Engineer: One lysine catches the eye on this target, the KfrB domain-containing protein from Burkholderiales. It sits in a loop just past an exposed strand, and several parts of our nanobody converge on it. Here are the sequences, each numbered straight along the chain rather than by an antibody scheme.
Target: MDRWTENEFQRVARTTRISTRTLDACKDVLVDGMSNMAAAAKHKMFAPQISRAVTTLREKQAEQMKFASIRKESDEMMQYIASEVARHLFGQEFETTLAQPGCSYEGPVVVQSKGYLVQKVGRGGVLHNVAAFDNLPQLQQTLRIDYDAKGNLTGIAQVNPQEKSAKDLGR
Starting nanobody: QVQLVESGGGLVQAGGSLRLSCAASGFTADFYFMAWYRQAPGKEREWVAAIFADGDDTKYADSVKGRFTISRDNAKNTVYLQMNSLKPEDTAVYYCYVLSRREYWGQGTQVTVSA

Computed backbone of the complex, before any changes:
Amino acid sequence: MDRWTENEFQRVARTTRISTRTLDACKDVLVDGMSNMAAAAKHKMFAPQISRAVTTLREKQAEQMKFASIRKESDEMMQYIASEVARHLFGQEFETTLAQPGCSYEGPVVVQSKGYLVQKVGRGGVLHNVAAFDNLPQLQQTLRIDYDAKGNLTGIAQVNPQEKSAKDLGR
Amino acid sequence: QVQLVESGGGLVQAGGSLRLSCAASGFTADFYFMAWYRQAPGKEREWVAAIFADGDDTKYADSVKGRFTISRDNAKNTVYLQMNSLKPEDTAVYYCYVLSRREYWGQGTQVTVSA
């Protein structure tokens, strides 16, 4: 029987009307692995009361996990789609990675799809979640995109490819 | 100009089947990726099935795997979604999605599955 984490227990418990006293007993069962009988004795409760409450908590957990799984599946598919289109554009060895906290990236936007855009950075690509942007950039815009240590977008600046190219050559 | 025309939606009883079609017109874009998305009432639009232009590489959402089949006819620039063993939870507006460097969406076709 898999144990729950403390965080998972609290997240599920908040969605129920189970009393604090009964929740304390359920936590001993679900998080700490105590038997229903032992928890009943410890908390001076009847084991069937604890059993019914644990069943309610497991049903709520399953519902939450189903929604989270659906959202994760959709997000992973959006990343995969953007990556595969980029690979069709730039070849089988073109690799993409998710944008990372604390990083900055410079290059043209080369794919714009549901959920993600791909910025070409050097020989590879960077996946940016479109939800981070107030306004989506246009294809072929050369941008500098900055993230803070928490992963929030903190800077976005258009770089003029013609001015940038001339400046780079003259260095 | 790319235009996407969806067809095949409708009302069907649980356990039934429908076949959706999406014909792409307006030429010349190289479509690297075609997919179906759906949006149930009060929910965000979600991915259902996908197929890449250069092969038979197909992918399905877990909720439809084994029941739905995506296919394409390259000569007609058409993508299909065969939906079998339909359930009430499959009720949604189904959108054709096509991606080259940028995305294109159909207007959607309603699928309603009654108990």
Which lysine is it, and what surrounds it?

Analyst: Target Lys114. In the starting model, the side chains of binder Tyr97 and Glu103, both in CDR3, hydrogen-bond to its backbone, while framework Tyr37 and Trp105 lie against it. Next door, CDR3 pairs backbone to backbone with target Gln112. The rest of the site is helical: greasy residues such as Met77, Ile81 and Val85, interspersed with acidic Glu73 and Glu84. All of this, structures and binding outcomes alike, is computed by a model, not measured.

Engineer: Start with CDR1. Binder Phe33 rests on target Met77 and Ile81. If Phe33 to Leu were made, would predicted binding suffer?

Analyst: No, it is predicted to improve, so this variant becomes the reference. Leu33 keeps Ile81 but gives up Met77. Perhaps a smaller greasy side chain suits this spot better than a bulky ring.

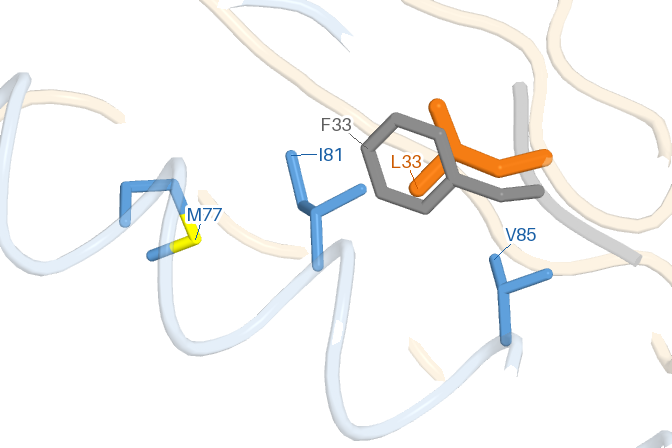
Binder Phe33 to Leu beside target Met77, Ile81 and Val85, with the old side chain gray, the new one orange and the target's residues blue. The close-ups each come from a single predicted structure, whose polar contacts are dashed; a bond that most other predictions lack is treated as absent in the text.

Engineer: Now two CDR3 substitutions together: Ser100 to Arg and Glu103 to Asp. Ser100 only grazes target Val85. Glu103 pairs with Gln112 through its backbone, touches Ser113 and hydrogen-bonds to the Lys114 backbone. Is the variant worth pursuing?

Analyst: Yes, it is predicted to bind better, and it becomes the reference. Asp103 keeps every contact Glu103 had, and Arg100 still only grazes Val85. The contacts don't explain the gain, and the pair can't be separated.

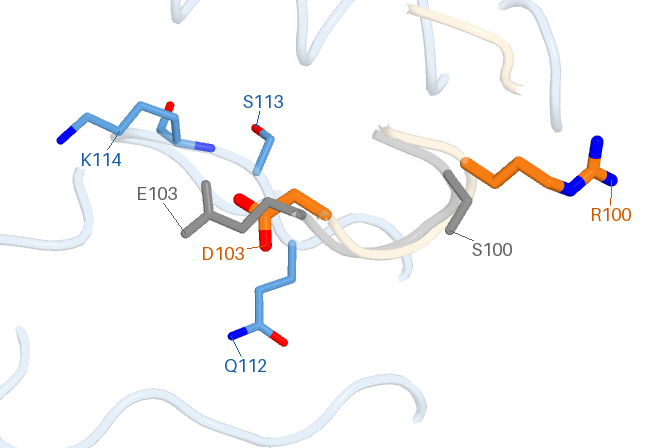
Binder Glu103 to Asp and Ser100 to Arg, with target Gln112, Ser113 and Lys114.

Engineer: Next, Phe52 to Asn in CDR2 with Asp103 back to Glu. Phe52 lies against target Tyr80, Ile81 and Glu84; Asp103 has the contacts you just described. Would you call the result a stronger or weaker binder?

Analyst: Weaker, by prediction; the reference stays. Glu103 holds the same contacts as Asp103, and Arg101 gains a hydrogen bond to the Val110 backbone. Asn52, though, merely brushes Glu84. Losing the ring's greasy contact is a plausible cause, though two residues changed.

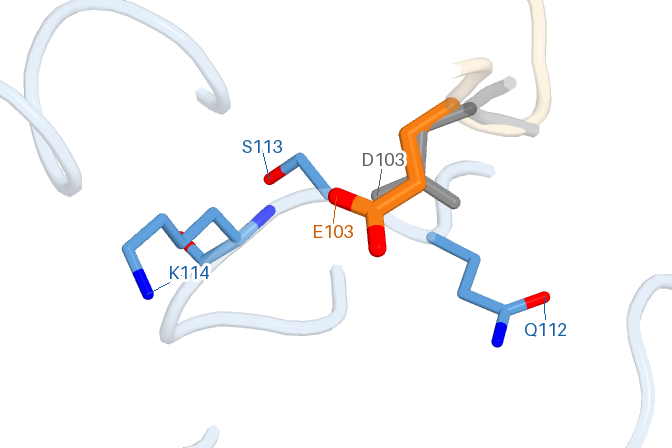
Binder Asp103 to Glu, with target Gln112, Ser113 and Lys114.

Engineer: Take Asp103 to Asn alone, at the same strand-and-lysine contact. Does it render the binder less effective, by prediction?

Analyst: Yes, far less effective, and the reference stays. The model no longer settles on a dependable placement, so there are no new contacts to read. Asn is close to Asp in size but uncharged, which suggests that the negative charge near Lys114 matters.

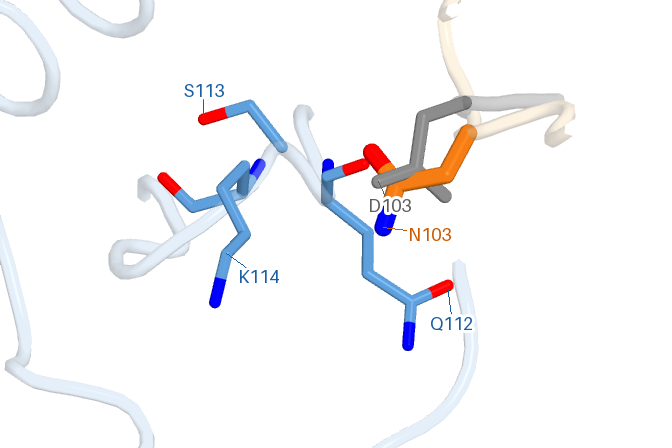
Binder Asp103 to Asn, with target Gln112, Ser113 and Lys114.

Engineer: What about Leu33 to Asn plus Asp103 to Ile? Leu33 touches target Ile81, and Asp103 serves Gln112, Ser113 and Lys114. If both were made, would predicted binding suffer?

Analyst: Yes, badly, so the reference stands. Again the pose is unreliable. Ile103 has no charge and Asn33 is polar where a greasy residue sat; either could contribute, and this variant can't apportion the blame.

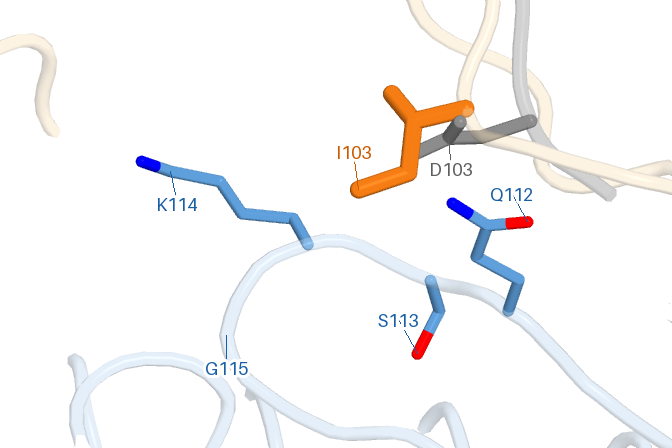
Binder Asp103 to Ile, laid onto the earlier design's pose, with target Gln112, Ser113, Lys114 and Gly115.

Engineer: Consider Leu99 to Met with Asp103 to Asn. Leu99, in CDR3, nestles against target Val85 and Ser113; Asp103 is as before. Is this variant worth pursuing?

Analyst: No, it is predicted to bind far worse, and the reference is kept. No trustworthy pose emerges. Asn103 alone already brings a loss of that kind, so the effect of Met99 stays hidden.

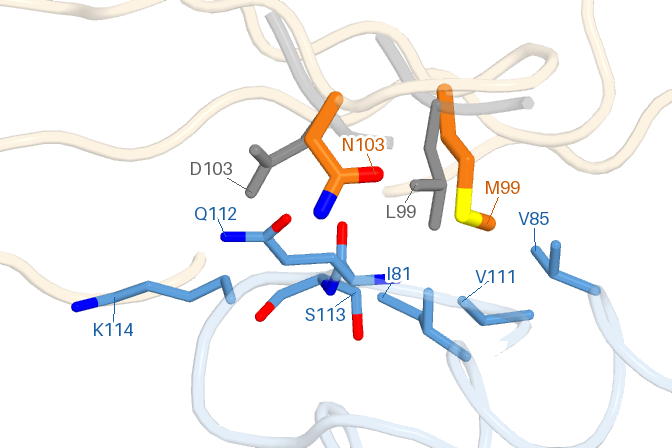
Binder Leu99 to Met and Asp103 to Asn, laid onto the earlier design's pose, near target Ile81, Val85, Val111, Gln112, Ser113 and Lys114.

Engineer: Then Leu99 to Met again, now with Tyr97 to Asp. Tyr97 rests on Lys114 and hydrogen-bonds to its backbone, while Leu99 meets Val85 and Ser113. Stronger or weaker?

Analyst: Much weaker, by prediction; no change to the reference. Met99 keeps both of Leu99's contacts, but Asp97 has no lasting contact with the target. Binder Tyr32 and Tyr37 also lose their hold on Leu89 and Lys114, while Trp47 gains Ser74. Losing the aromatic ring at 97 is the likelier problem, though not an isolated one.

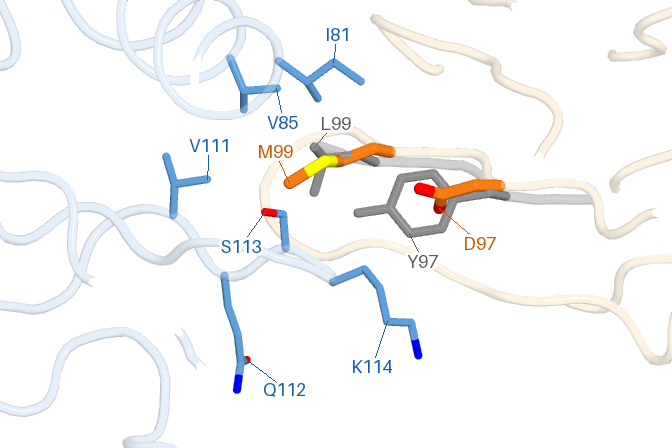
Binder Leu99 to Met and Tyr97 to Asp, near target Ile81, Val85, Val111, Gln112, Ser113 and Lys114.

Engineer: Asp30 to Ser, in CDR1, is a single substitution at a residue with no steady target contact. Does it make the binder less effective, by prediction?

Analyst: Yes, far less effective, so the reference remains. The modelled pose becomes unreliable, and the contacts offer no explanation, since Asp30 wasn't touching the target.

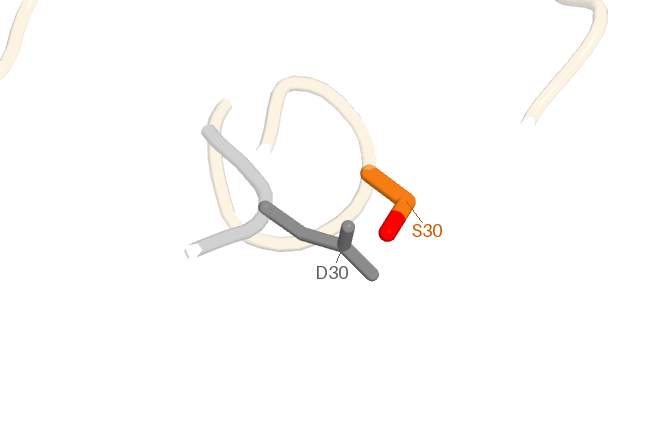
Binder Asp30 to Ser, laid onto the earlier design's pose, with no target residue close enough to be drawn.

Engineer: Back to CDR3, with Tyr97 to His and Arg100 to His. Tyr97 holds Lys114 as before, and Arg100 grazes Val85. If both were made, would predicted binding suffer?

Analyst: Yes, it is predicted to be worse, and the reference holds. His100 reaches Leu89, Leu99 adds Val111, and Arg101 bonds to the Val110 backbone. His97, however, loses Lys114. The new contacts apparently don't make up for that, though the two changes came together.

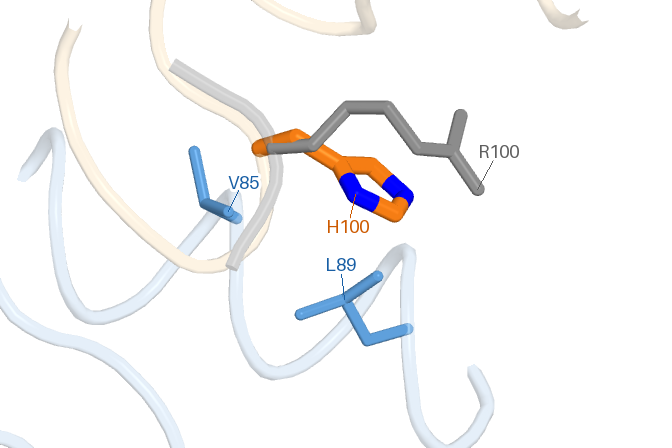
Binder Arg100 to His, with target Val85 and Leu89.

Engineer: Tyr32 to Val is next, in CDR1. Tyr32 covers target Val85, His88 and Leu89. Is it worth pursuing?

Analyst: Not for binding; the prediction is about the same, and the reference stays. Val32 touches the same three residues, and Arg100 takes over a contact with Leu89 that Arg101 gives up. A smaller greasy side chain seems to be enough here.

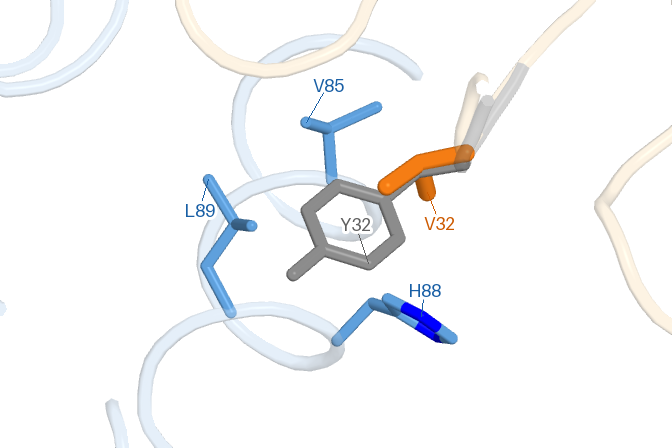
Binder Tyr32 to Val, with target Val85, His88 and Leu89.

Engineer: Now a pair of tyrosines: Leu99 to Tyr and Arg100 to Tyr. Leu99 meets Val85 and Ser113, while Arg100 grazes Val85. Stronger or weaker?

Analyst: Far weaker, by prediction, so the reference is unchanged. The model finds no pose it can trust. Tyr is bulkier than Leu and may not fit at 99, but the pairing leaves that open.

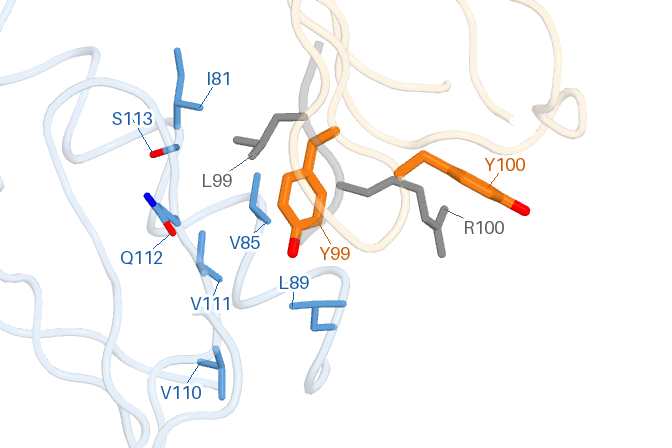
Binder Leu99 to Tyr and Arg100 to Tyr, near target Ile81, Val85, Leu89, Val110, Val111, Gln112 and Ser113.

Engineer: Try Tyr32 to Ile with Arg102 to Ser. Tyr32 covers Val85, His88 and Leu89; Arg102, in CDR3, leans on target Leu139. Less effective, by prediction?

Analyst: No, about equally effective, and the reference stays. Ile32 keeps all three contacts. Ser102 only skims Gln112 and Leu139, while Arg101 gains a bond to the Val110 backbone. Arg102's contact therefore seems dispensable, at least in this pairing.

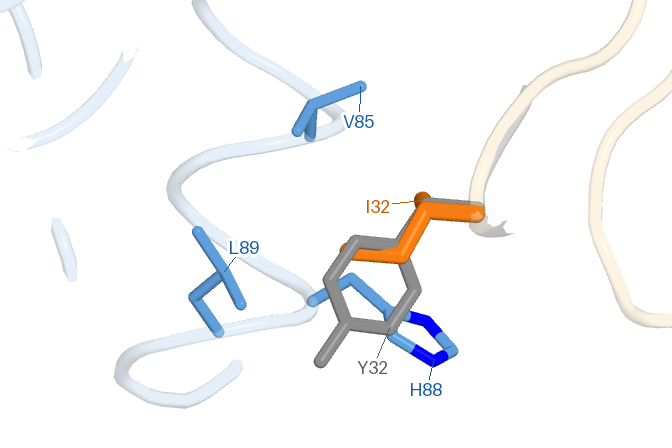
Binder Tyr32 to Ile, with target Val85, His88 and Leu89.

Engineer: Then Tyr32 to Leu with Tyr97 to Phe. Tyr32 has those same three neighbors, and Tyr97 has Lys114. Would predicted binding suffer?

Analyst: Yes, severely; the reference stands. No dependable pose remains. Phe97 keeps the ring but lacks the hydroxyl, so its side chain can't hydrogen-bond to Lys114. That may be the cause, but Leu32 isn't tested separately.

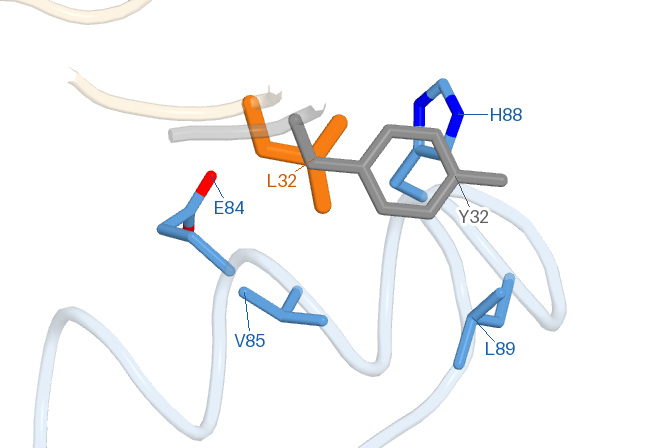
Binder Tyr32 to Leu, with target Glu84, Val85, His88 and Leu89.

Engineer: What of Tyr32 to Gly with Asp57 to His? Tyr32 covers Val85, His88 and Leu89, and Asp57, in CDR2, lightly meets target Tyr80. Is this one worth pursuing?

Analyst: Not for binding; it is predicted to be about the same, so the reference stays. Gly32 hardly reaches Val85 and His88. His57 hydrogen-bonds to Tyr80 and also touches Glu84, while Arg100 and Arg101 pick up Leu89 and Phe90. Those gains may offset the lost side chain at 32.

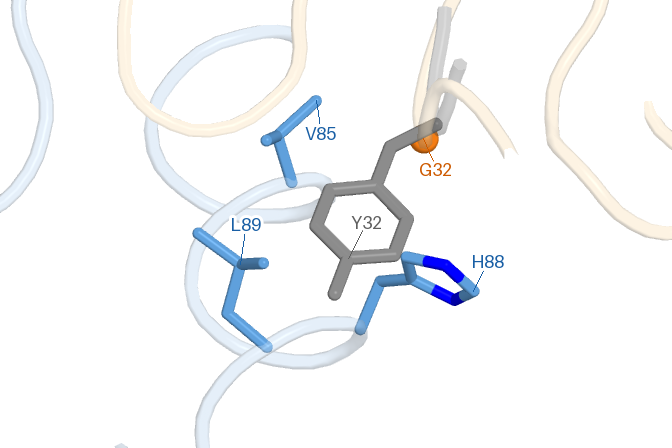
Binder Tyr32 to Gly, with target Val85, His88 and Leu89.

Engineer: Asp57 to Gln with Asp103 to Glu, then. Asp57 lightly meets Tyr80, and Asp103 holds Gln112, Ser113 and Lys114. Stronger or weaker?

Analyst: Neither; the prediction is comparable, and the reference stays. Gln57 hydrogen-bonds to Tyr80, and Glu103 repeats all of Asp103's contacts. Both acids carry the same charge, which probably explains why they interchange so easily.

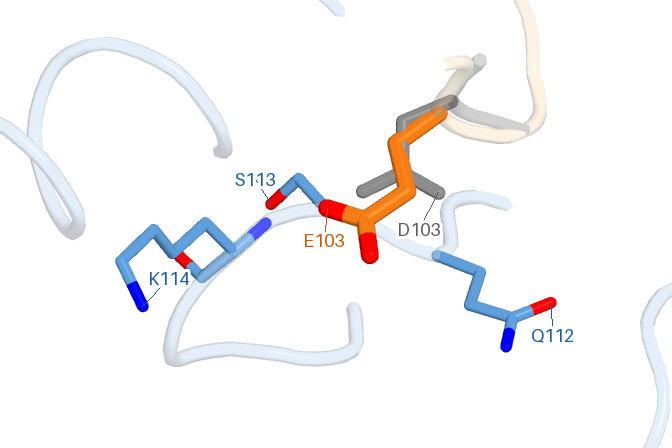
Binder Asp103 to Glu, with target Gln112, Ser113 and Lys114.

Engineer: Asp30 to Ser returns, now with Phe52 to Lys. Asp30 has no steady contact; Phe52 lies on Tyr80, Ile81 and Glu84. Does the pair make the binder less effective, by prediction?

Analyst: No, more effective, and this variant becomes the reference. Lys52 forms a salt bridge with Glu84 and hydrogen-bonds to Tyr80. Leu33 adds Tyr80, Tyr37 adds Met78 and Trp47 adds Ser74, while Tyr32 lets go of its three neighbors. Opposite charges at 52 and Glu84 are the likely benefit. Ser30 still touches nothing, and why it is tolerated here but not alone is unclear.

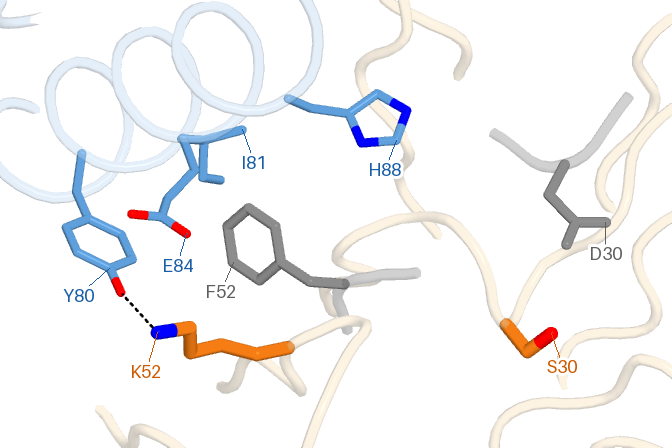
Binder Phe52 to Lys and Asp30 to Ser, with target Tyr80, Ile81, Glu84 and His88.

Engineer: On that new reference, take Ala29 to Ser with Asp103 to Ser. Ala29, in CDR1, has no steady contact, and Asp103 holds Gln112, Ser113 and Lys114. Would predicted binding suffer?

Analyst: Yes, it is predicted to be worse, so the reference stays. Ser103 still bonds to the Gln112 and Lys114 backbones, but it has no charge. Elsewhere, contacts with target Met78, Ile70 and Ser74 disappear, while Tyr32 and Tyr37 regain some old ones. The missing charge is a reasonable suspect, with Ala29 to Ser as a possible contributor.

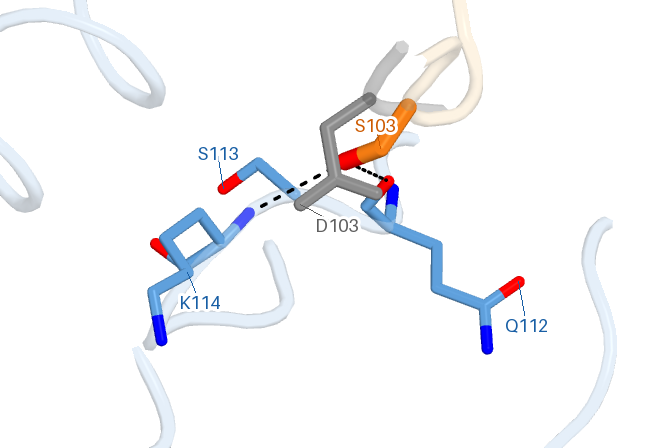
Binder Asp103 to Ser, with target Gln112, Ser113 and Lys114.

Engineer: So which design comes out best overall?

Analyst: The one carrying Ser30, Leu33, Lys52, Arg100 and Asp103, predicted to be far better than the start.
Best design: QVQLVESGGGLVQAGGSLRLSCAASGFTASFYLMAWYRQAPGKEREWVAAIKADGDDTKYADSVKGRFTISRDNAKNTVYLQMNSLKPEDTAVYYCYVLRRRDYWGQGTQVTVSA

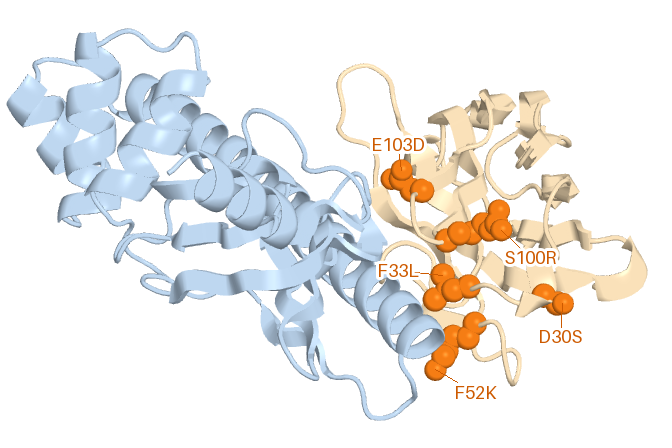
The whole final complex, target pale blue and binder pale orange, with side chains that differ from the start as orange spheres.

Engineer: What does this target want from a binder, then?

Analyst: The predictions favor an acid at 103, beside Lys114. Asp and Glu both serve, whereas Asn alone is very damaging, and Ile and Ser appear only in weaker pairs. They favor keeping Tyr97: Asp, His and Phe all accompany losses, though never alone. At 33, Leu beats Phe. At 52, facing Glu84, Lys looks best, though it arrives with Ser30; Asn there accompanies a loss.

Keep Leu99 as well. Tyr there fails alongside another change, and Met is never tested cleanly. Position 32 is forgiving, since Val, Ile and Gly all hold steady, the last two in pairs. Position 57 also tolerates His or Gln in pairs.

Avoid removing the charge at 103, and don't assume that a residue without contacts is free to change: Asp30 to Ser is harmful alone, yet acceptable beside Lys52. The framework contacts, including the salt bridge from Glu44 to target Arg71, are never varied, so their worth remains open.